Self-Study Questions: A Helical Minibinder Against a DUF3606 Domain

The target is a DUF3606 domain-containing protein from Sphingobacteriaceae; the sequence shown may be one domain of it. The binder is a small helical protein of 86 residues. No binder here has been made or tested: the structures and the binding effects are all computed.

Target sequence: MDNPNWKGNPDRDRISLDEDYEVRYWSHKWGISPEQLTEAEQKAGSNIVRKVHDALCELGYMKPQIGN

Starting binder sequence: SKEFLIEIIKEAIRIIKDKEIRRELKRLLKEIKAFEFSSSDAFFLEITDEIGMKLREAKENGDYAAYERRVSSLILIVSDWLRDQQ

Here is the predicted structure of the unmutated complex.
């Protein structure tokens, strides 16, 4: 709620993996498969956006933000 | 489509009573109306078309819990996508 153009907060916003459209959006955004997304949620024990993202990084499924 | 997304956001504003959620929806509406979509945005618009259809299903079925969850999904996805366009 602190950034000028949005109210989203990855530390508390939650991904709803019960809905196919959310699975497809986040899978596409993060460049992963739906199965990897589900695995990350299970590993994190949480559907909080930041925790799922961190779990994907720990599993090695997310591309690190590294220059070429 | 852009037009369908606009209609769905306007509809949610009329249905949702929470002031904070309504404020978020009004902000998103303004940003979406001003955004120039191109063919590269087709995937995003397919996602929001699906959310819109699911919102209408929940409304027709009287499933208010599902409707509210899907409005939350809409806000999250649209907000996240708009941030990526910056």

The site on the target combines a helical face, including Y21, R24, Y25, W26, H28 and K29, with loops that contribute W6, K7, G8, N9, P10 and D13. It therefore offers aromatic surface, several positive charges and a few acidic residues. The binder meets it with helices 2, 3 and 4. At the start, binder F43, I47 and I51 lie against the target's tyrosine-rich helix, while binder E50, R70, D80 and D84 form salt bridges with target R24, E19, K29 and K29 respectively. Each mutant below is compared with the template, meaning the best design so far. A change enters the template only when the mutant is predicted to bind better.

Problem: Following D80->N on binder helix 4, how does the mutant compare with the template in binding to the target?

Solution: It is predicted to bind comparably, so D80 stays. D80 hydrogen-bonds to target Y25, forms a salt bridge with K29 and touches W26. N80 keeps these neighbors and hydrogen-bonds to both Y25 and K29. Retained polar contacts probably offset the lost charge.

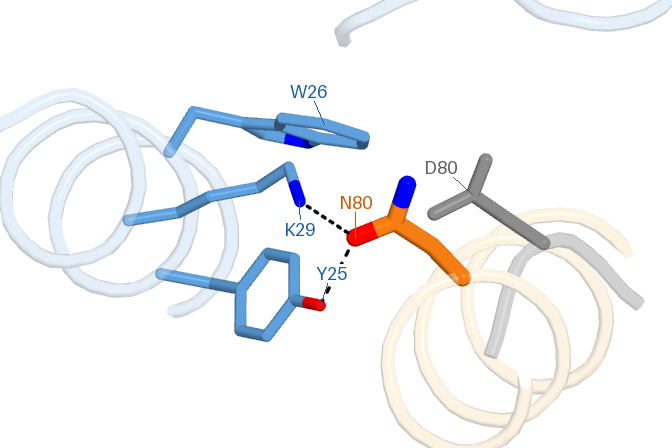
D80->N in close-up, with the old side chain in gray, the new one in orange and target residues Y25, W26 and K29 in blue. The close-ups each come from a single predicted structure, whose polar contacts are dashed; the text counts only contacts that most of the models share.

Problem: Quick question: does E24->R on binder helix 2 make the binder bind the target better?

Solution: No, predicted binding stays about the same, and the template keeps E24. The glutamate lies against target K7; the arginine leaves K7 and rests on W6 instead. One contact replaces another, which may be why the reversed charge makes little difference.

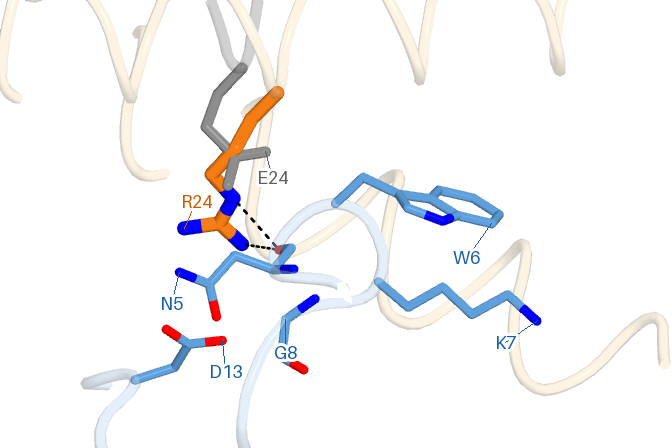
E24->R beside target residues N5, W6, K7, G8 and D13.

Problem: How would E50->K on binder helix 3 change the interaction with the target?

Solution: It likely wouldn't change it, by prediction, and E50 remains. E50 pairs with target R24 but also sits near D20, a like charge. K50 loses the salt bridge and faces R24 with a matching positive charge. That looks unfavorable, so the contacts alone don't explain the even result.

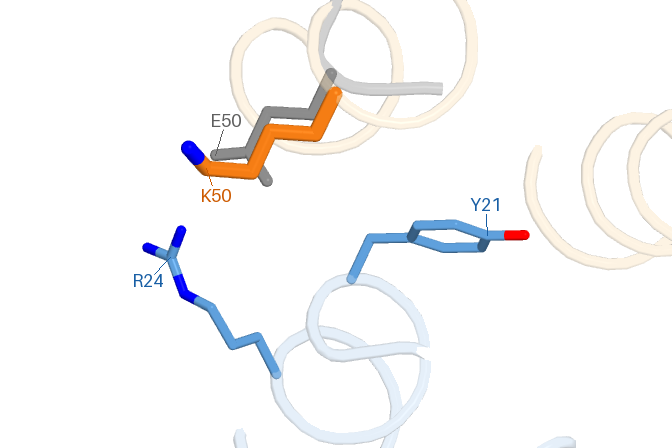
E50->K with target residues Y21 and R24.

Problem: Does the mutant with I21->T on helix 2 and L76->V on helix 4 weaken or strengthen the binder's association with the target?

Solution: It strengthens it, according to the prediction, and both changes enter the template. Residue 21 has no steady target contact before or after. V76 still touches target D13 and W26, as L76 does. The contacts don't reveal the source of the gain, and the two changes can't be credited separately.

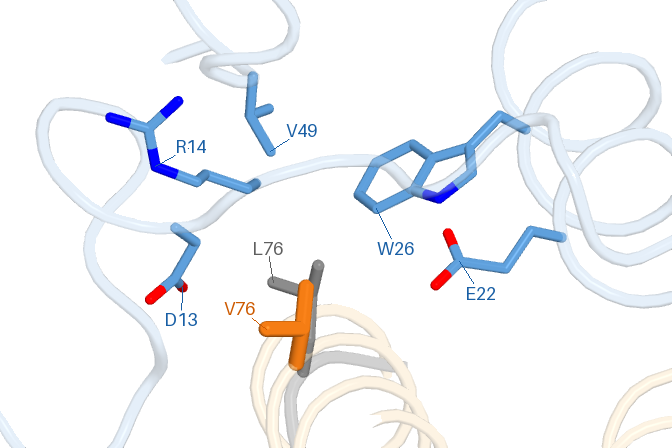
L76->V near target residues D13, R14, E22, W26 and V49.

Problem: Would D84->T, near the end of binder helix 4, be a gain or a loss for binding to the target?

Solution: Neither one, as predicted; the template keeps D84. The aspartate forms a salt bridge with target K29, while the shorter, uncharged threonine only grazes it. This suggests that the salt bridge adds little in this template.

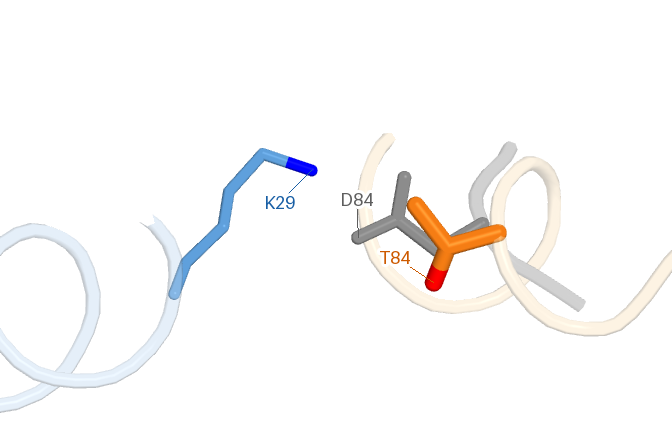
D84->T and target residue K29.

Problem: Following F43->E on binder helix 3, how does the mutant compare with the template in binding to the target?

Solution: It is predicted to bind worse, so F43 stays. The phenylalanine lies against target Y25 and H28. E43 keeps H28, adding a hydrogen bond, but gives up its contact with Y25. A charged chain is probably a poor substitute for an aromatic ring beside that tyrosine.

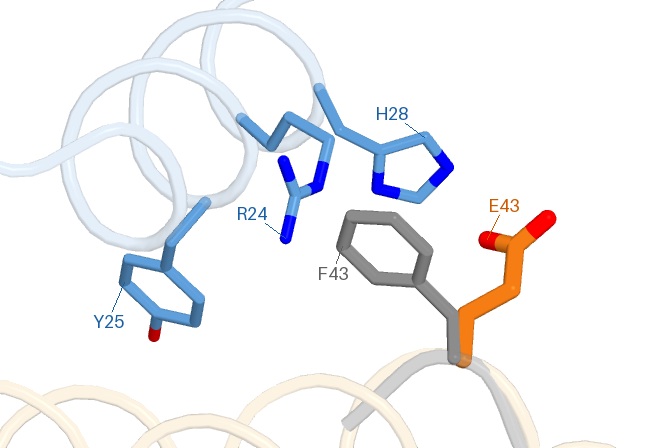
F43->E with target residues R24, Y25 and H28.

Problem: Does combining I47->M and E50->D, both on binder helix 3, make the binder bind the target better?

Solution: No, it is predicted to bind worse, and neither change is kept. M47 still touches target Y21, R24 and Y25, and D50 still forms a salt bridge with R24. Elsewhere, binder R27 loses its contact with target W6. The pair doesn't show which change is responsible.

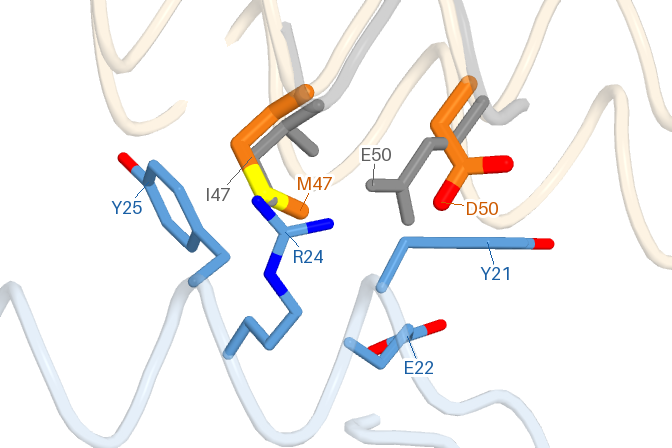
I47->M and E50->D around target residues Y21, E22, R24 and Y25.

Problem: How would R27->K on binder helix 2 change the interaction with the target?

Solution: The prediction is that it wouldn't change it appreciably, and R27 is retained. R27 rests on target W6; K27 leaves that ring and makes only slight contact with K7. The positive charge is preserved, but the contacts don't show what makes up for losing W6.

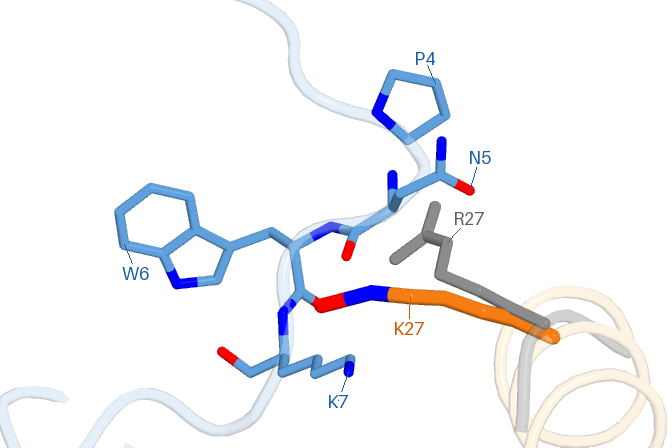
R27->K with target residues P4, N5, W6 and K7.

Problem: Does E46->D on binder helix 3 weaken or strengthen the association of the binder with the target?

Solution: It does neither, in the computed comparison, so E46 stays. The glutamate forms a salt bridge with target R24. The aspartate has the same charge but a shorter side chain, and makes no steady contact. Binder E50 also pairs with R24, which may soften the loss.

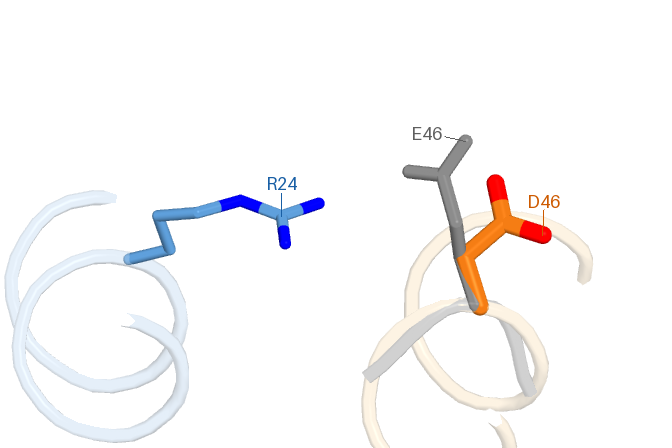
E46->D and target residue R24.

Problem: Would E50->D on helix 3 together with D84->E on helix 4 be a gain or a loss for binding to the target?

Solution: Neither one is predicted, and the template is unchanged. D50 keeps the salt bridge with target R24, and E84 keeps the one with K29. Conserved charge plausibly explains the result. Since E50->D is tolerated here, I47->M becomes the likelier culprit in the earlier pair, though that isn't proven.

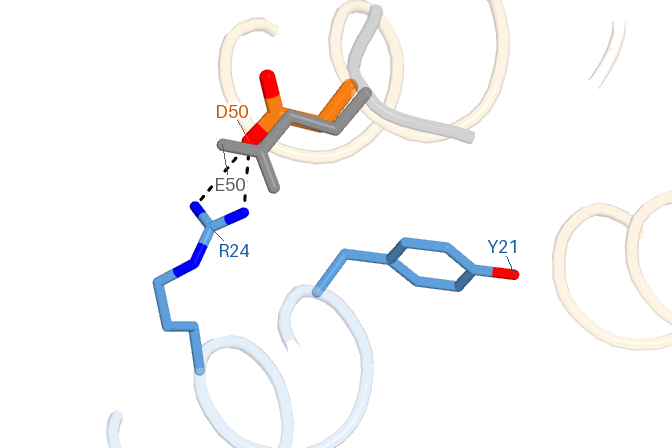
E50->D beside target residues Y21 and R24.

Problem: Following E31->Y on binder helix 2, how does the mutant compare with the template in binding to the target?

Solution: It is predicted to bind comparably, and E31 remains. Neither the glutamate nor the tyrosine makes a steady target contact, which fits a neutral result. Binder R83 gains a salt bridge with target D13, without any clear predicted benefit.

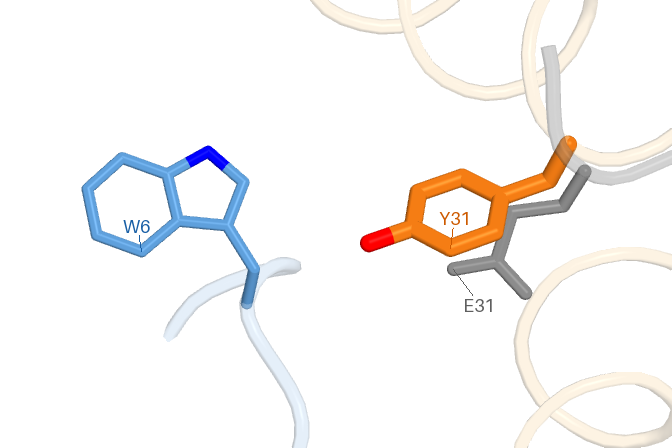
E31->Y and the nearby target residue W6.

Problem: Does D84->E alone, on binder helix 4, make the binder bind the target better?

Solution: No, predicted binding stays about the same, and D84 is kept. Both side chains form a salt bridge with target K29. The glutamate is longer but carries the same charge, so the essential interaction is probably preserved.

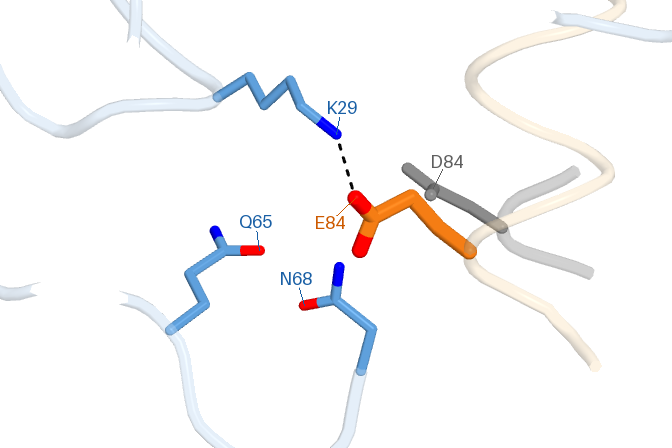
D84->E with target residues K29, Q65 and N68.

Problem: How would D80->L on binder helix 4 change the interaction with the target?

Solution: It would strengthen it, by prediction, so L80 joins the template. D80's polar contacts with target Y25 and K29 disappear, as does the hydrogen bond from binder W81's backbone to Y25. In exchange, L80 reaches G8, N9, P10, W26 and V49. The likely reason is that a greasy side chain suits this largely nonpolar patch.

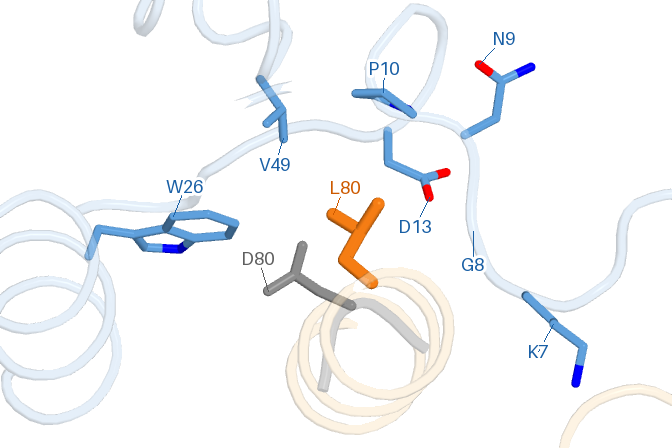
D80->L among target residues K7, G8, N9, P10, D13, W26 and V49.

Problem: Does V71->A on binder helix 4 weaken or strengthen the association of the binder with the target?

Solution: It strengthens it, as predicted, and A71 enters the template. Residue 71 makes no steady target contact in either form. Elsewhere, binder E24's side chain gains a hydrogen bond to the backbone of target K7. How a smaller residue at 71 might bring this about isn't clear from the contacts.

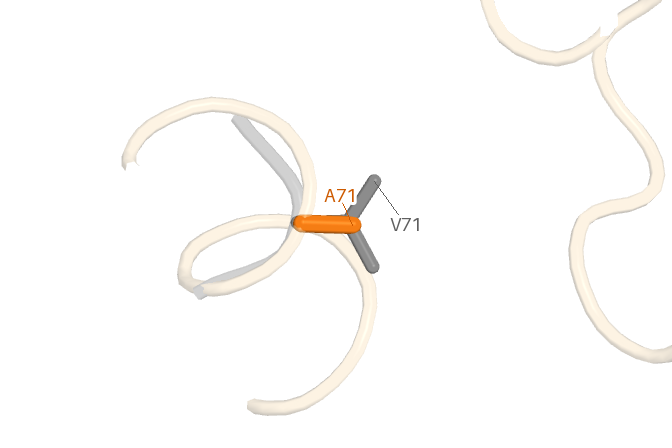
V71->A, with no target residue close enough to be drawn.

Problem: Would I47->L on helix 3 together with R70->N on helix 4 be a gain or a loss for binding to the target?

Solution: A large loss is predicted, and the template keeps I47 and R70. L47 still touches target R24 and Y25, but N70 loses R70's salt bridge with E19. The whole binder also shifts, and binder E24 and R27 lose their contacts with K7 and W6. Losing a charge pair may contribute, but the changes aren't separated.

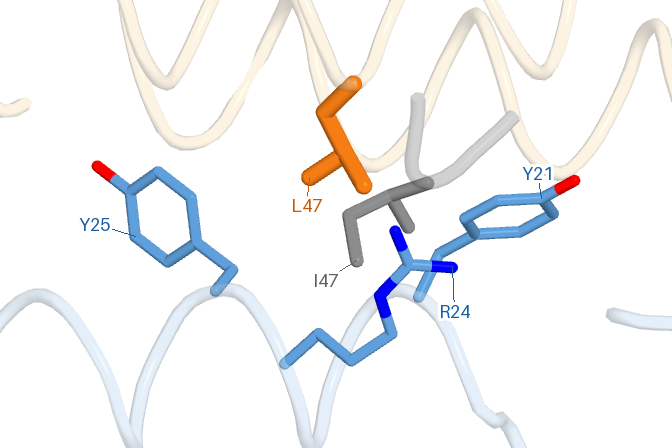
I47->L with target residues Y21, R24 and Y25.

Problem: Following D84->E in the current template, which now carries L80 and A71, how does the mutant compare in binding to the target?

Solution: It is predicted to bind worse, so D84 stays. The salt bridge with target K29 survives, but binder E24 loses its contacts with W6 and K7. The same change is neutral in the earlier template, so its effect seems to depend on the surrounding design.

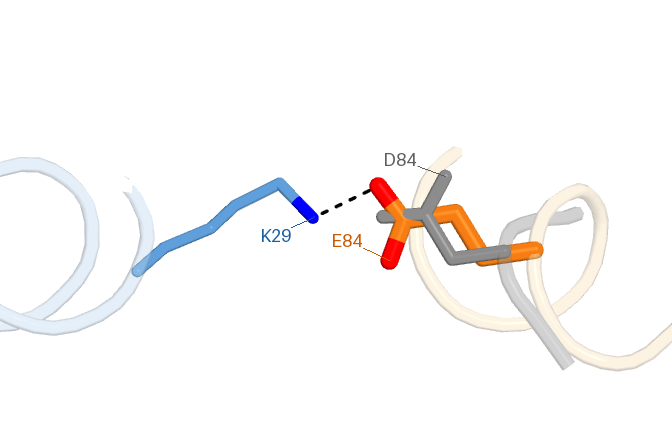
D84->E in the current template, with target residue K29.

Problem: Does combining I47->V on helix 3 with L80->G on helix 4 make the binder bind the target better?

Solution: No, it is predicted to bind far worse, and both changes are dropped. V47 keeps target Y25 but loses R24. G80, with no side chain to offer, gives up G8, P10, W26 and V49. That lost nonpolar contact is a plausible cause, though the pair can't divide the blame.

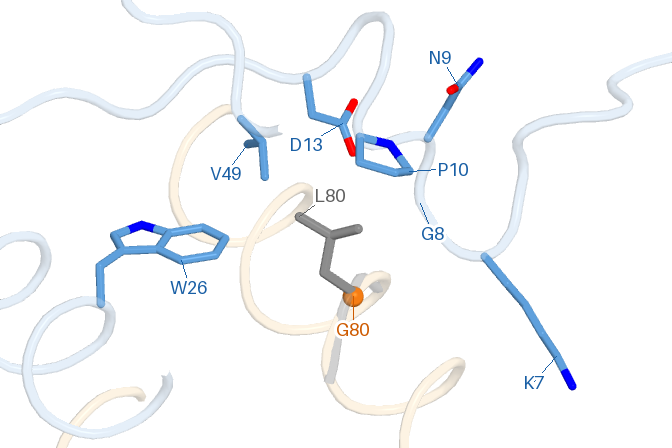
L80->G near target residues K7, G8, N9, P10, D13, W26 and V49.

Problem: How would E68->S on binder helix 4 change the interaction with the target?

Solution: It would weaken it, according to the prediction, and E68 remains. Residue 68 has no steady target contact in either form. The visible difference lies elsewhere: binder E24 loses W6 and K7, while binder E31 picks up W6. The contacts don't explain how residue 68 causes this.

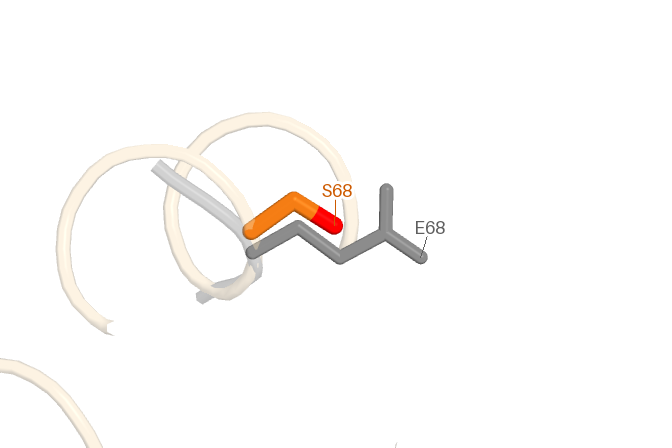
E68->S, with no target residue close enough to be drawn.

Problem: Does L80->Q on binder helix 4 weaken or strengthen the association of the binder with the target?

Solution: It weakens it greatly, by prediction, and L80 stays. Q80 still touches target W26 and hydrogen-bonds to D13, but loses G8, P10 and V49. Binder E24 and R27 also lose contacts with K7 and W6. A polar side chain probably fits the nonpolar patch poorly.

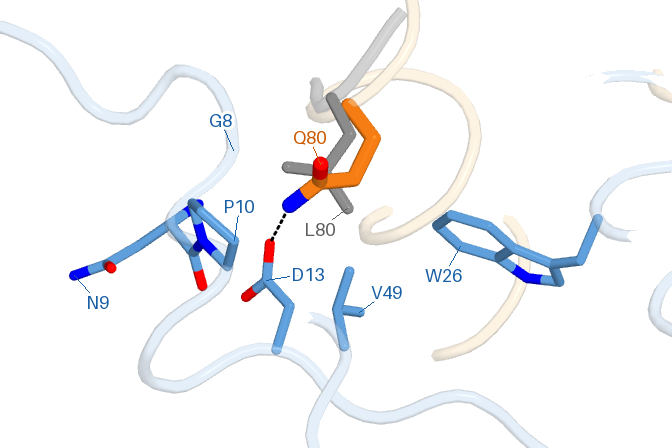
L80->Q with target residues G8, N9, P10, D13, W26 and V49.

The best design overall is therefore the template carrying I21->T, L76->V, D80->L and V71->A. It is predicted to bind far better than the starting binder.

Final binder sequence: SKEFLIEIIKEAIRIIKDKETRRELKRLLKEIKAFEFSSSDAFFLEITDEIGMKLREAKENGDYAAYERRASSLIVIVSLWLRDQQ

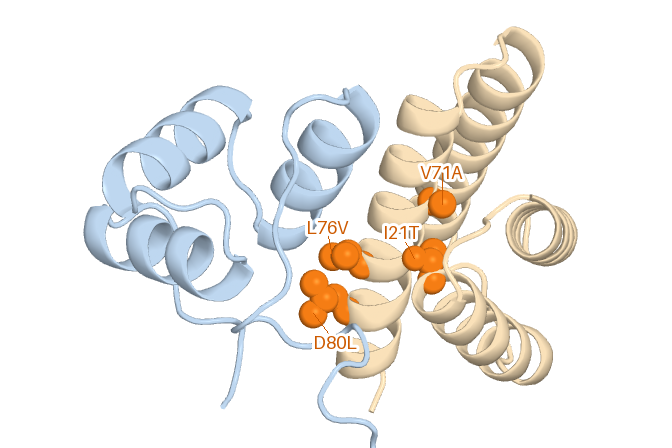
The whole final complex, with the target in pale blue, the binder in pale orange and the side chains that differ from the start as orange spheres.

What does this target want from a binder? The predictions most clearly favor a nonpolar side chain at binder position 80, against target G8, P10, W26 and V49. Leucine improves on aspartate there, and replacing it with glutamine is costly; the glycine result agrees, but comes from a pair. Position 43 favors an aromatic residue beside Y25 and H28 over a glutamate. Position 47 is best left as isoleucine: every mutant that alters it is predicted to be worse, though always alongside another change.

Charge needs a lighter touch. Acidic residues at 46, 50 and 84 can pair with R24 or K29, yet several changes there are predicted to be neutral. At 84, aspartate is the safer choice once L80 is present. R70 pairs with E19 and is worth keeping, with the caution that it is tested only in a pair. E24 and R27 reach W6 and K7, and several weaker mutants of the later template lose contacts there, so that edge deserves watching. Finally, positions without steady target contact aren't automatically free: V71->A is predicted to help and E68->S to hurt, for reasons the contacts leave open.